An isoleucine near the N-terminus of the target, NHL repeat containing 4, lay where a loop ran into a strand, within reach of both the helix and the sheet of a 70-residue minibinder.

Target sequence: MAIGLTTVPGLCGPRYVSNGPDGGFVVSEECGDVQLFGHAHQPLGSLCSRLQHPFGNPAGVCTDAQGNIIVVDEQRKEVTLFPRAGPPVRLVSKGLQRPTGVACASRGRLLVADNGDNSVKIFKYQM

Starting binder: MSEKELGGILRLDAQMERLGRLVRRELRRKGIVKILSVSFIFDENGDAKQVLALVRDEKGRVFVVTYDNN

All structures and binding outcomes here were predicted, not measured. The isoleucine, target I3, met binder E26 and Y67. The binder's third strand paired with the backbone of target G4, T6 and V8, while its first two strands covered the target from P14 to N19. Each mutant was compared with the template, the best design up to that point. Residues below belong to the binder unless marked as the target's.

L54I came out a loser for predicted binding. On the second strand, L54 had rested against target P14 and V17, but the mutant could not be placed reliably. Isoleucine is similarly hydrophobic but branches nearer the backbone, so side-chain shape probably mattered here.

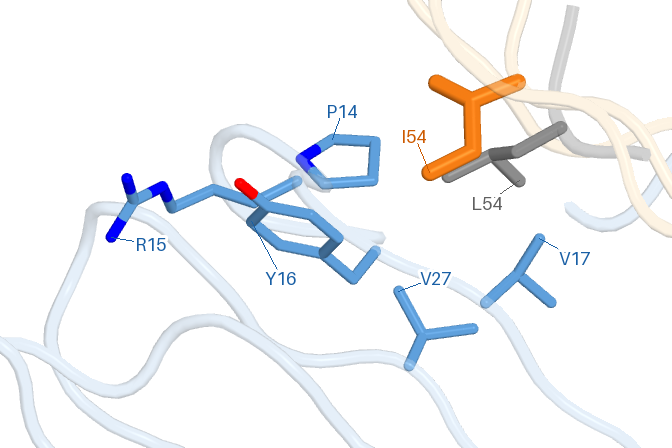
L54I near target P14, R15, Y16 and V17, with the old side chain gray, the new one orange and the target blue. The close-ups each come from a single predicted structure, whose polar contacts are dashed; some don't hold up in repeat predictions, and the text doesn't count them.

What Y67E did, in essence, was leave predicted binding as it was. The third-strand tyrosine had lain against target M1 and I3, whereas glutamate only grazed target A2. Neighboring D68 gained packing and a backbone hydrogen bond with that alanine, which may have offset the loss of the ring. The template kept Y67.

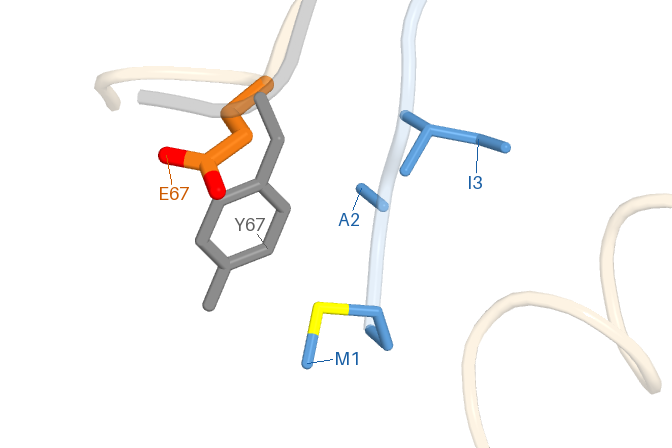
Y67E beside target M1, A2 and I3.

The V62S mutant was predicted to bind the target worse. V62 had joined the third strand to target V8 through the backbone and leaned on target P14; with serine, no dependable arrangement emerged. Serine can make the same backbone bond, so the likelier losses were valine's nonpolar surface and its preference for strands.

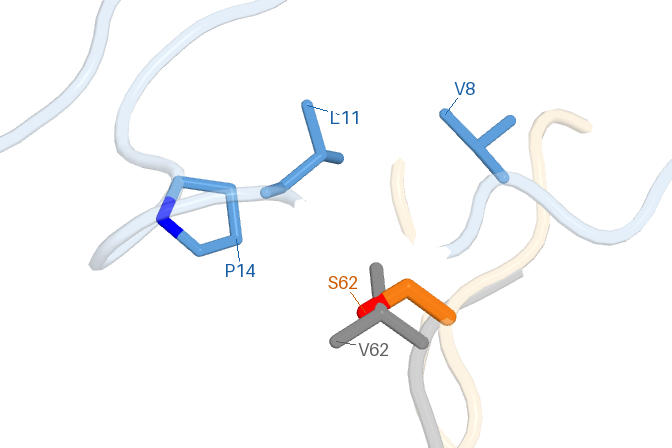
V62S with target V8, L11 and P14.

Computed against the template, F63N was flat for binding. The phenylalanine had stretched from the third strand across target L5, T6 and T7. The mutant's position on the target was uncertain, so contacts could not explain why losing the ring made so little difference. It was not retained.

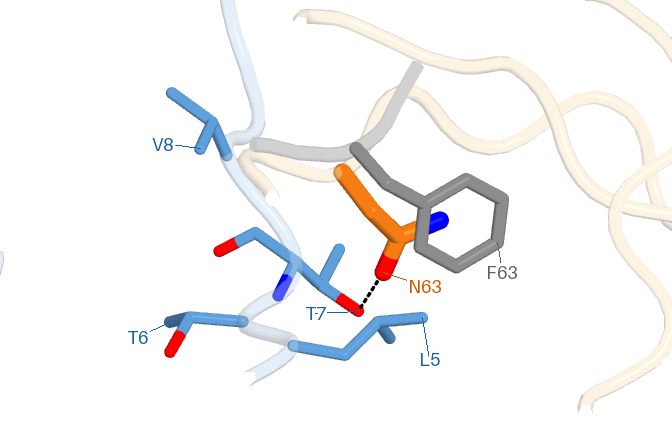
F63N alongside target L5, T6, T7 and V8.

V65A was predicted to favor complex formation strongly, and this mutant became the template. The third-strand valine had pressed on target L5, while alanine only brushed target I3, G4 and L5. On the helix, E26 gained contact with target M1 and K30 with target I3, and on the first strand S37 moved its hydrogen bond from the backbone of target V17 to that of target R15. The smaller side chain plausibly let the target's N-terminal segment settle against the helix.

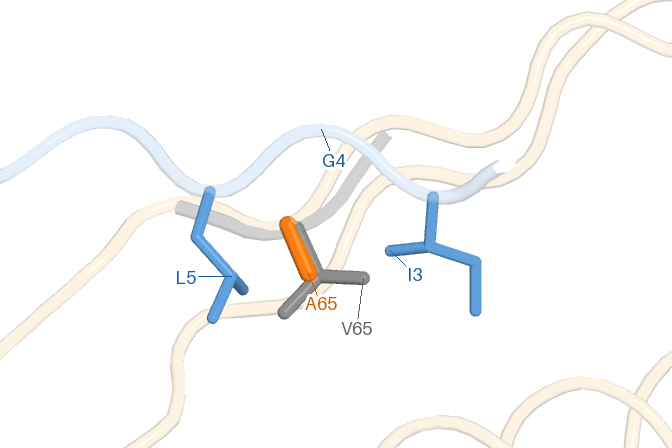
V65A facing target I3, G4 and L5.

With L12M, the binder's modelled hold on the target was neither tighter nor looser. Neither side chain made a lasting contact with the target from this helix position, consistent with an uneventful exchange of similar hydrophobic residues. Leucine stayed.

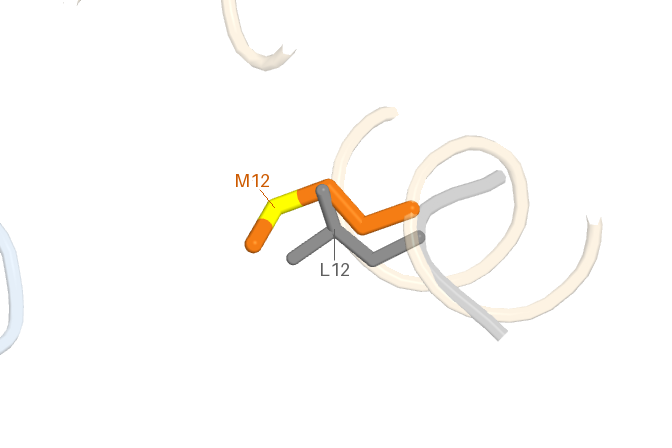
L12M, with no target residue near enough to be drawn.

S39T rated as neutral for predicted binding. On the first strand, serine had skimmed target V17 and S18, and threonine formed a hydrogen bond to the backbone of target V17. Such a bond replaces bonds to water, which may be why it brought no clear gain. The substitution was not carried forward.

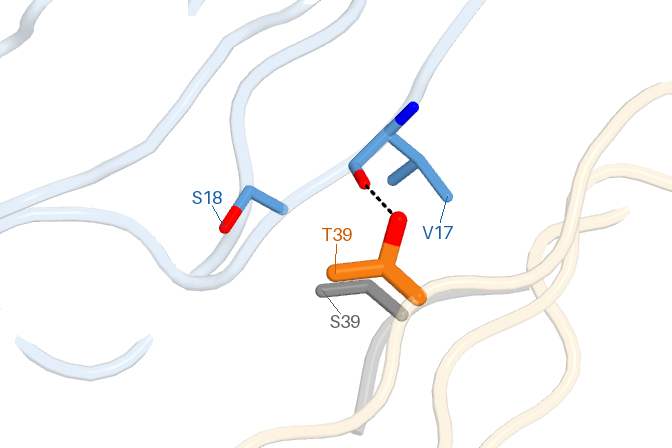
S39T next to target V17 and S18.

What K30W did was reduce predicted binding. Lysine had reached from the helix to both target I3 and L5, but tryptophan met only the latter. L52 also lost target V17, L54 lost target R15, and the S37 bond returned to target V17. A rigid indole seemingly fitted this space less well than a flexible chain, with effects that spread to the sheet.

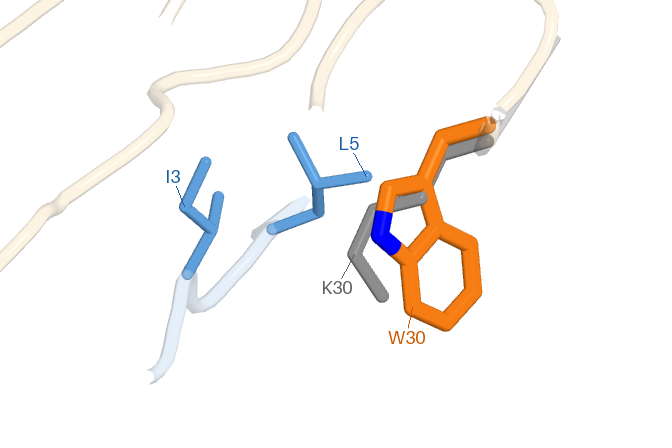
K30W with target I3 and L5.

The Y67K mutant was expected to bind the target less well. Lysine kept the tyrosine's contact with target I3 but not with target M1. The helix contacts that had arrived with V65A disappeared, despite new packing elsewhere by S39 on target V17 and V64 on target H41. Glutamate had been tolerated here, but on an earlier template and with a D68 backbone bond that lysine did not bring; either difference could have accounted for the contrast.

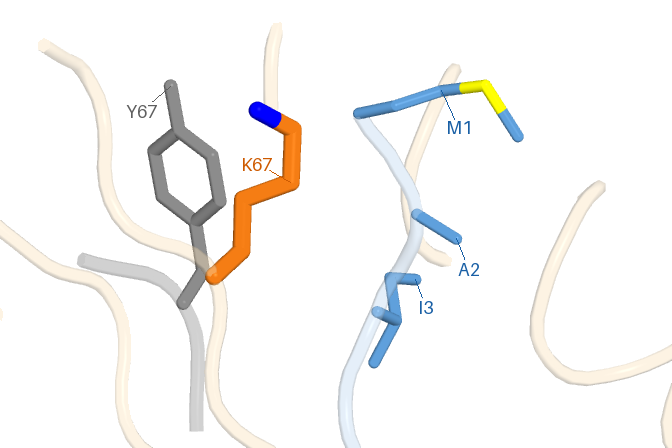
Y67K near target M1, A2 and I3.

Set against the template, L36Y was computed to be positive for binding, and it was carried forward. The first-strand leucine had made only glancing contact with target P14 and R15, whereas tyrosine lay against the proline, a common partner for aromatic rings. I9 gained target I122, and S37 and S39 bonded to the backbone of target V17, while V23, K30 and L52 lost target I3, L5 and V17, respectively. The benefit may have come from both the ring and this wider adjustment.

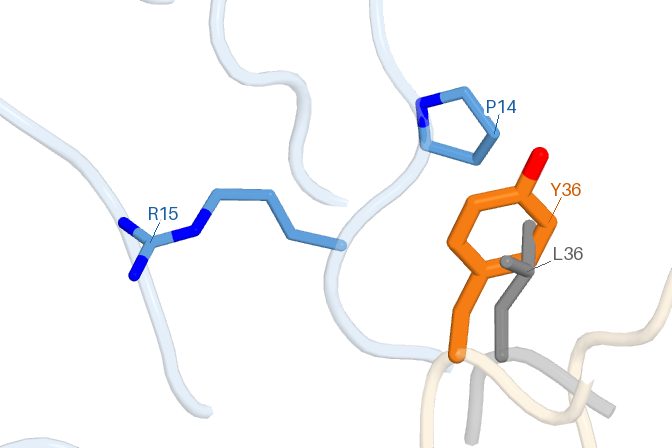
L36Y beside target P14 and R15.

I9V likely left complex formation unaffected, according to the prediction. Valine reached from the helix to target I122 just as isoleucine had, suggesting that the extra carbon was dispensable. The template kept I9.

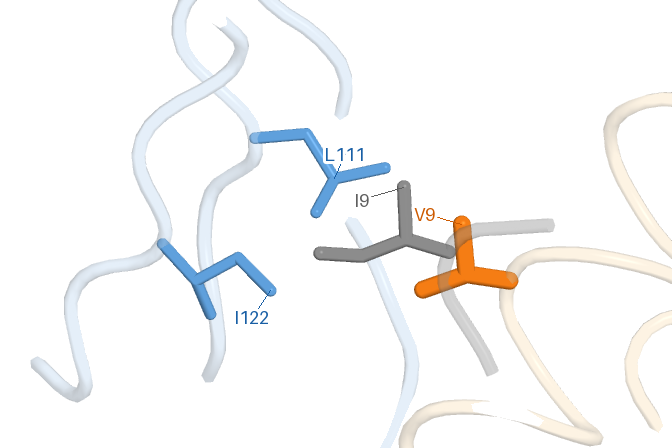
I9V facing target L111 and I122.

After F63I, the computed grip on the target was about the same. Isoleucine preserved the ring's contacts with target L5 and T6, and R61 took over target T7. L54 gained target Y16, and L52 exchanged target N19 for target V17. A strand-favoring aliphatic residue apparently sufficed, though it was not adopted.

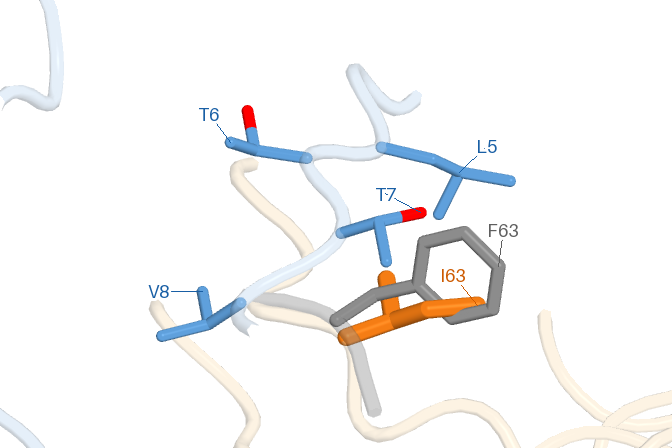
F63I along target L5, T6, T7 and V8.

A65L was a heavy loser for predicted binding. Leucine packed against target I3 and L5, which alanine had scarcely reached, and K30 and S39 gained packing on target L5 and V17, respectively. Along the helix, however, I9 lost target I122, L22 lost target M1 and L27 lost target I3. Since valine had also fared far worse than alanine, bulk at this position probably wedged parts of the helix away from the target.

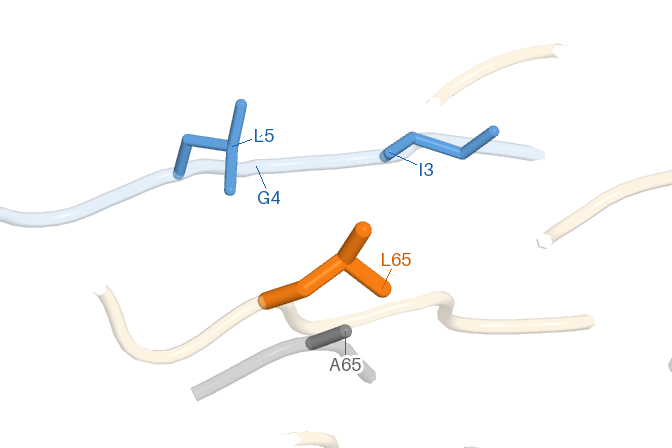
A65L next to target I3, G4 and L5.

What I9L amounted to was no real change in predicted binding. Isoleucine's packing on target I122 gave way to light contact with target L111 and I122. V23 regained target I3, while S39 lost its bond to target V17. The position seemed indifferent among the aliphatic residues tried, and isoleucine remained.

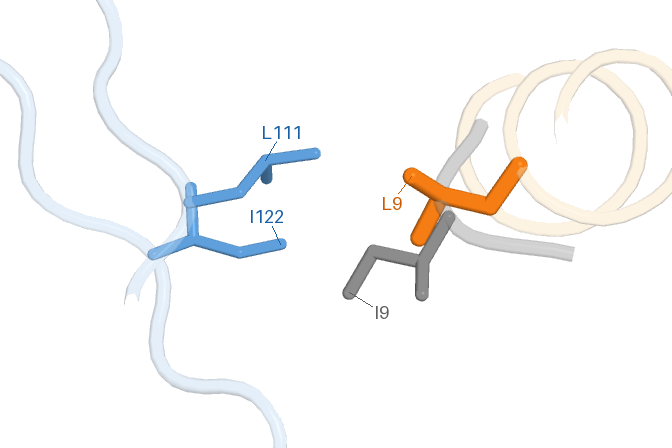
I9L with target L111 and I122.

The G46D mutant was predicted to bind the target better and became the template. The loop glycine had hardly met target S106. Aspartate nestled against that serine, hydrogen-bonded to its backbone and side chain, and formed a salt bridge with target R109. Elsewhere, L54 gained target Y16 and S37 lost its bond to target V17. The improvement most likely came from placing a carboxylate among hydrogen-bond donors and beside a positive charge.

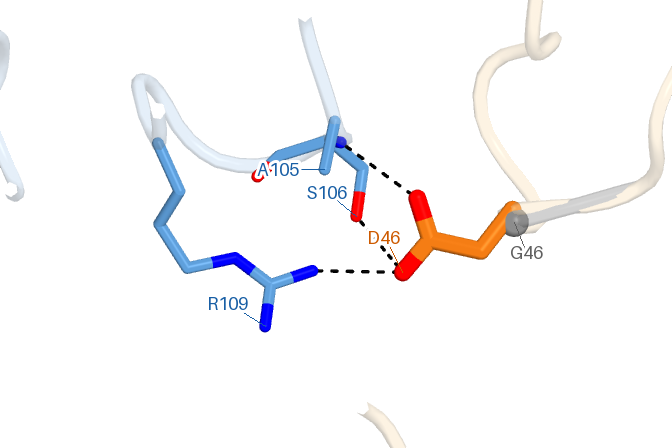
G46D near target A105, S106 and R109.

Made on this template, L12M again left the modelled hold neither tighter nor looser. Leucine by now rested on target L111; methionine kept that contact and added target A105. Binder M1 gained target I122, while L52 lost target F25. These shifts may have cancelled or simply counted for little, and the substitution was not kept.

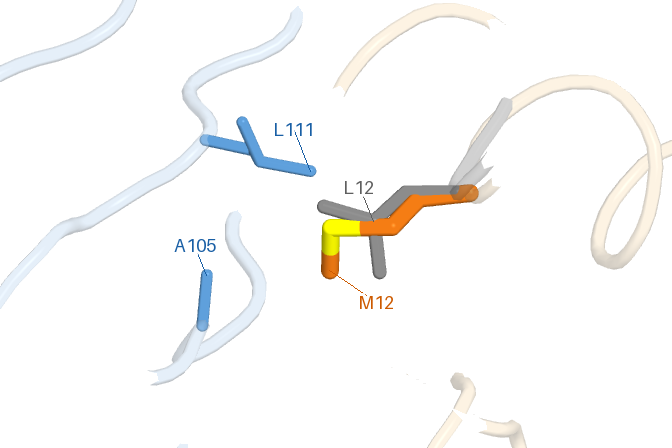
L12M beside target A105 and L111.

The best design of the series carried V65A, L36Y and G46D. It was predicted to bind far better than the starting binder, and its interface was modelled with confidence.

Final binder: MSEKELGGILRLDAQMERLGRLVRRELRRKGIVKIYSVSFIFDENDDAKQVLALVRDEKGRVFVATYDNN

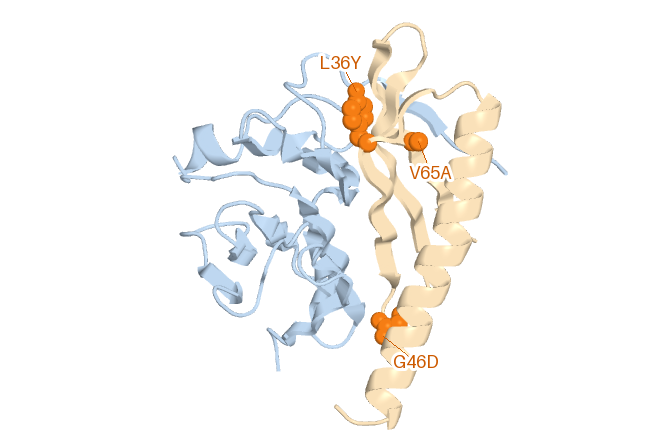
The whole final complex, with the target pale blue, the binder pale orange and the side chains that differ from the start as orange spheres.

The predictions favored a binder whose V62, V64 and T66 paired with the backbone of target V8, T6 and G4, with leucines at 52 and 54 covering the surface around target V17. They preferred tyrosine at 36 against target P14, aspartate at 46 beside target S106 and R109, and above all a small residue at 65, apparently leaving room for L22, E26 and L27 to join Y67 around target M1 and I3. Serines at 37 and 39 supplied hydrogen bonds to the target's backbone, while positions 9, 12 and 63 accepted other hydrophobic side chains. The predictions disfavored isoleucine at 54, serine at 62, tryptophan at 30, lysine at 67 and especially valine or leucine at 65, where closer local packing came with poorer predicted binding.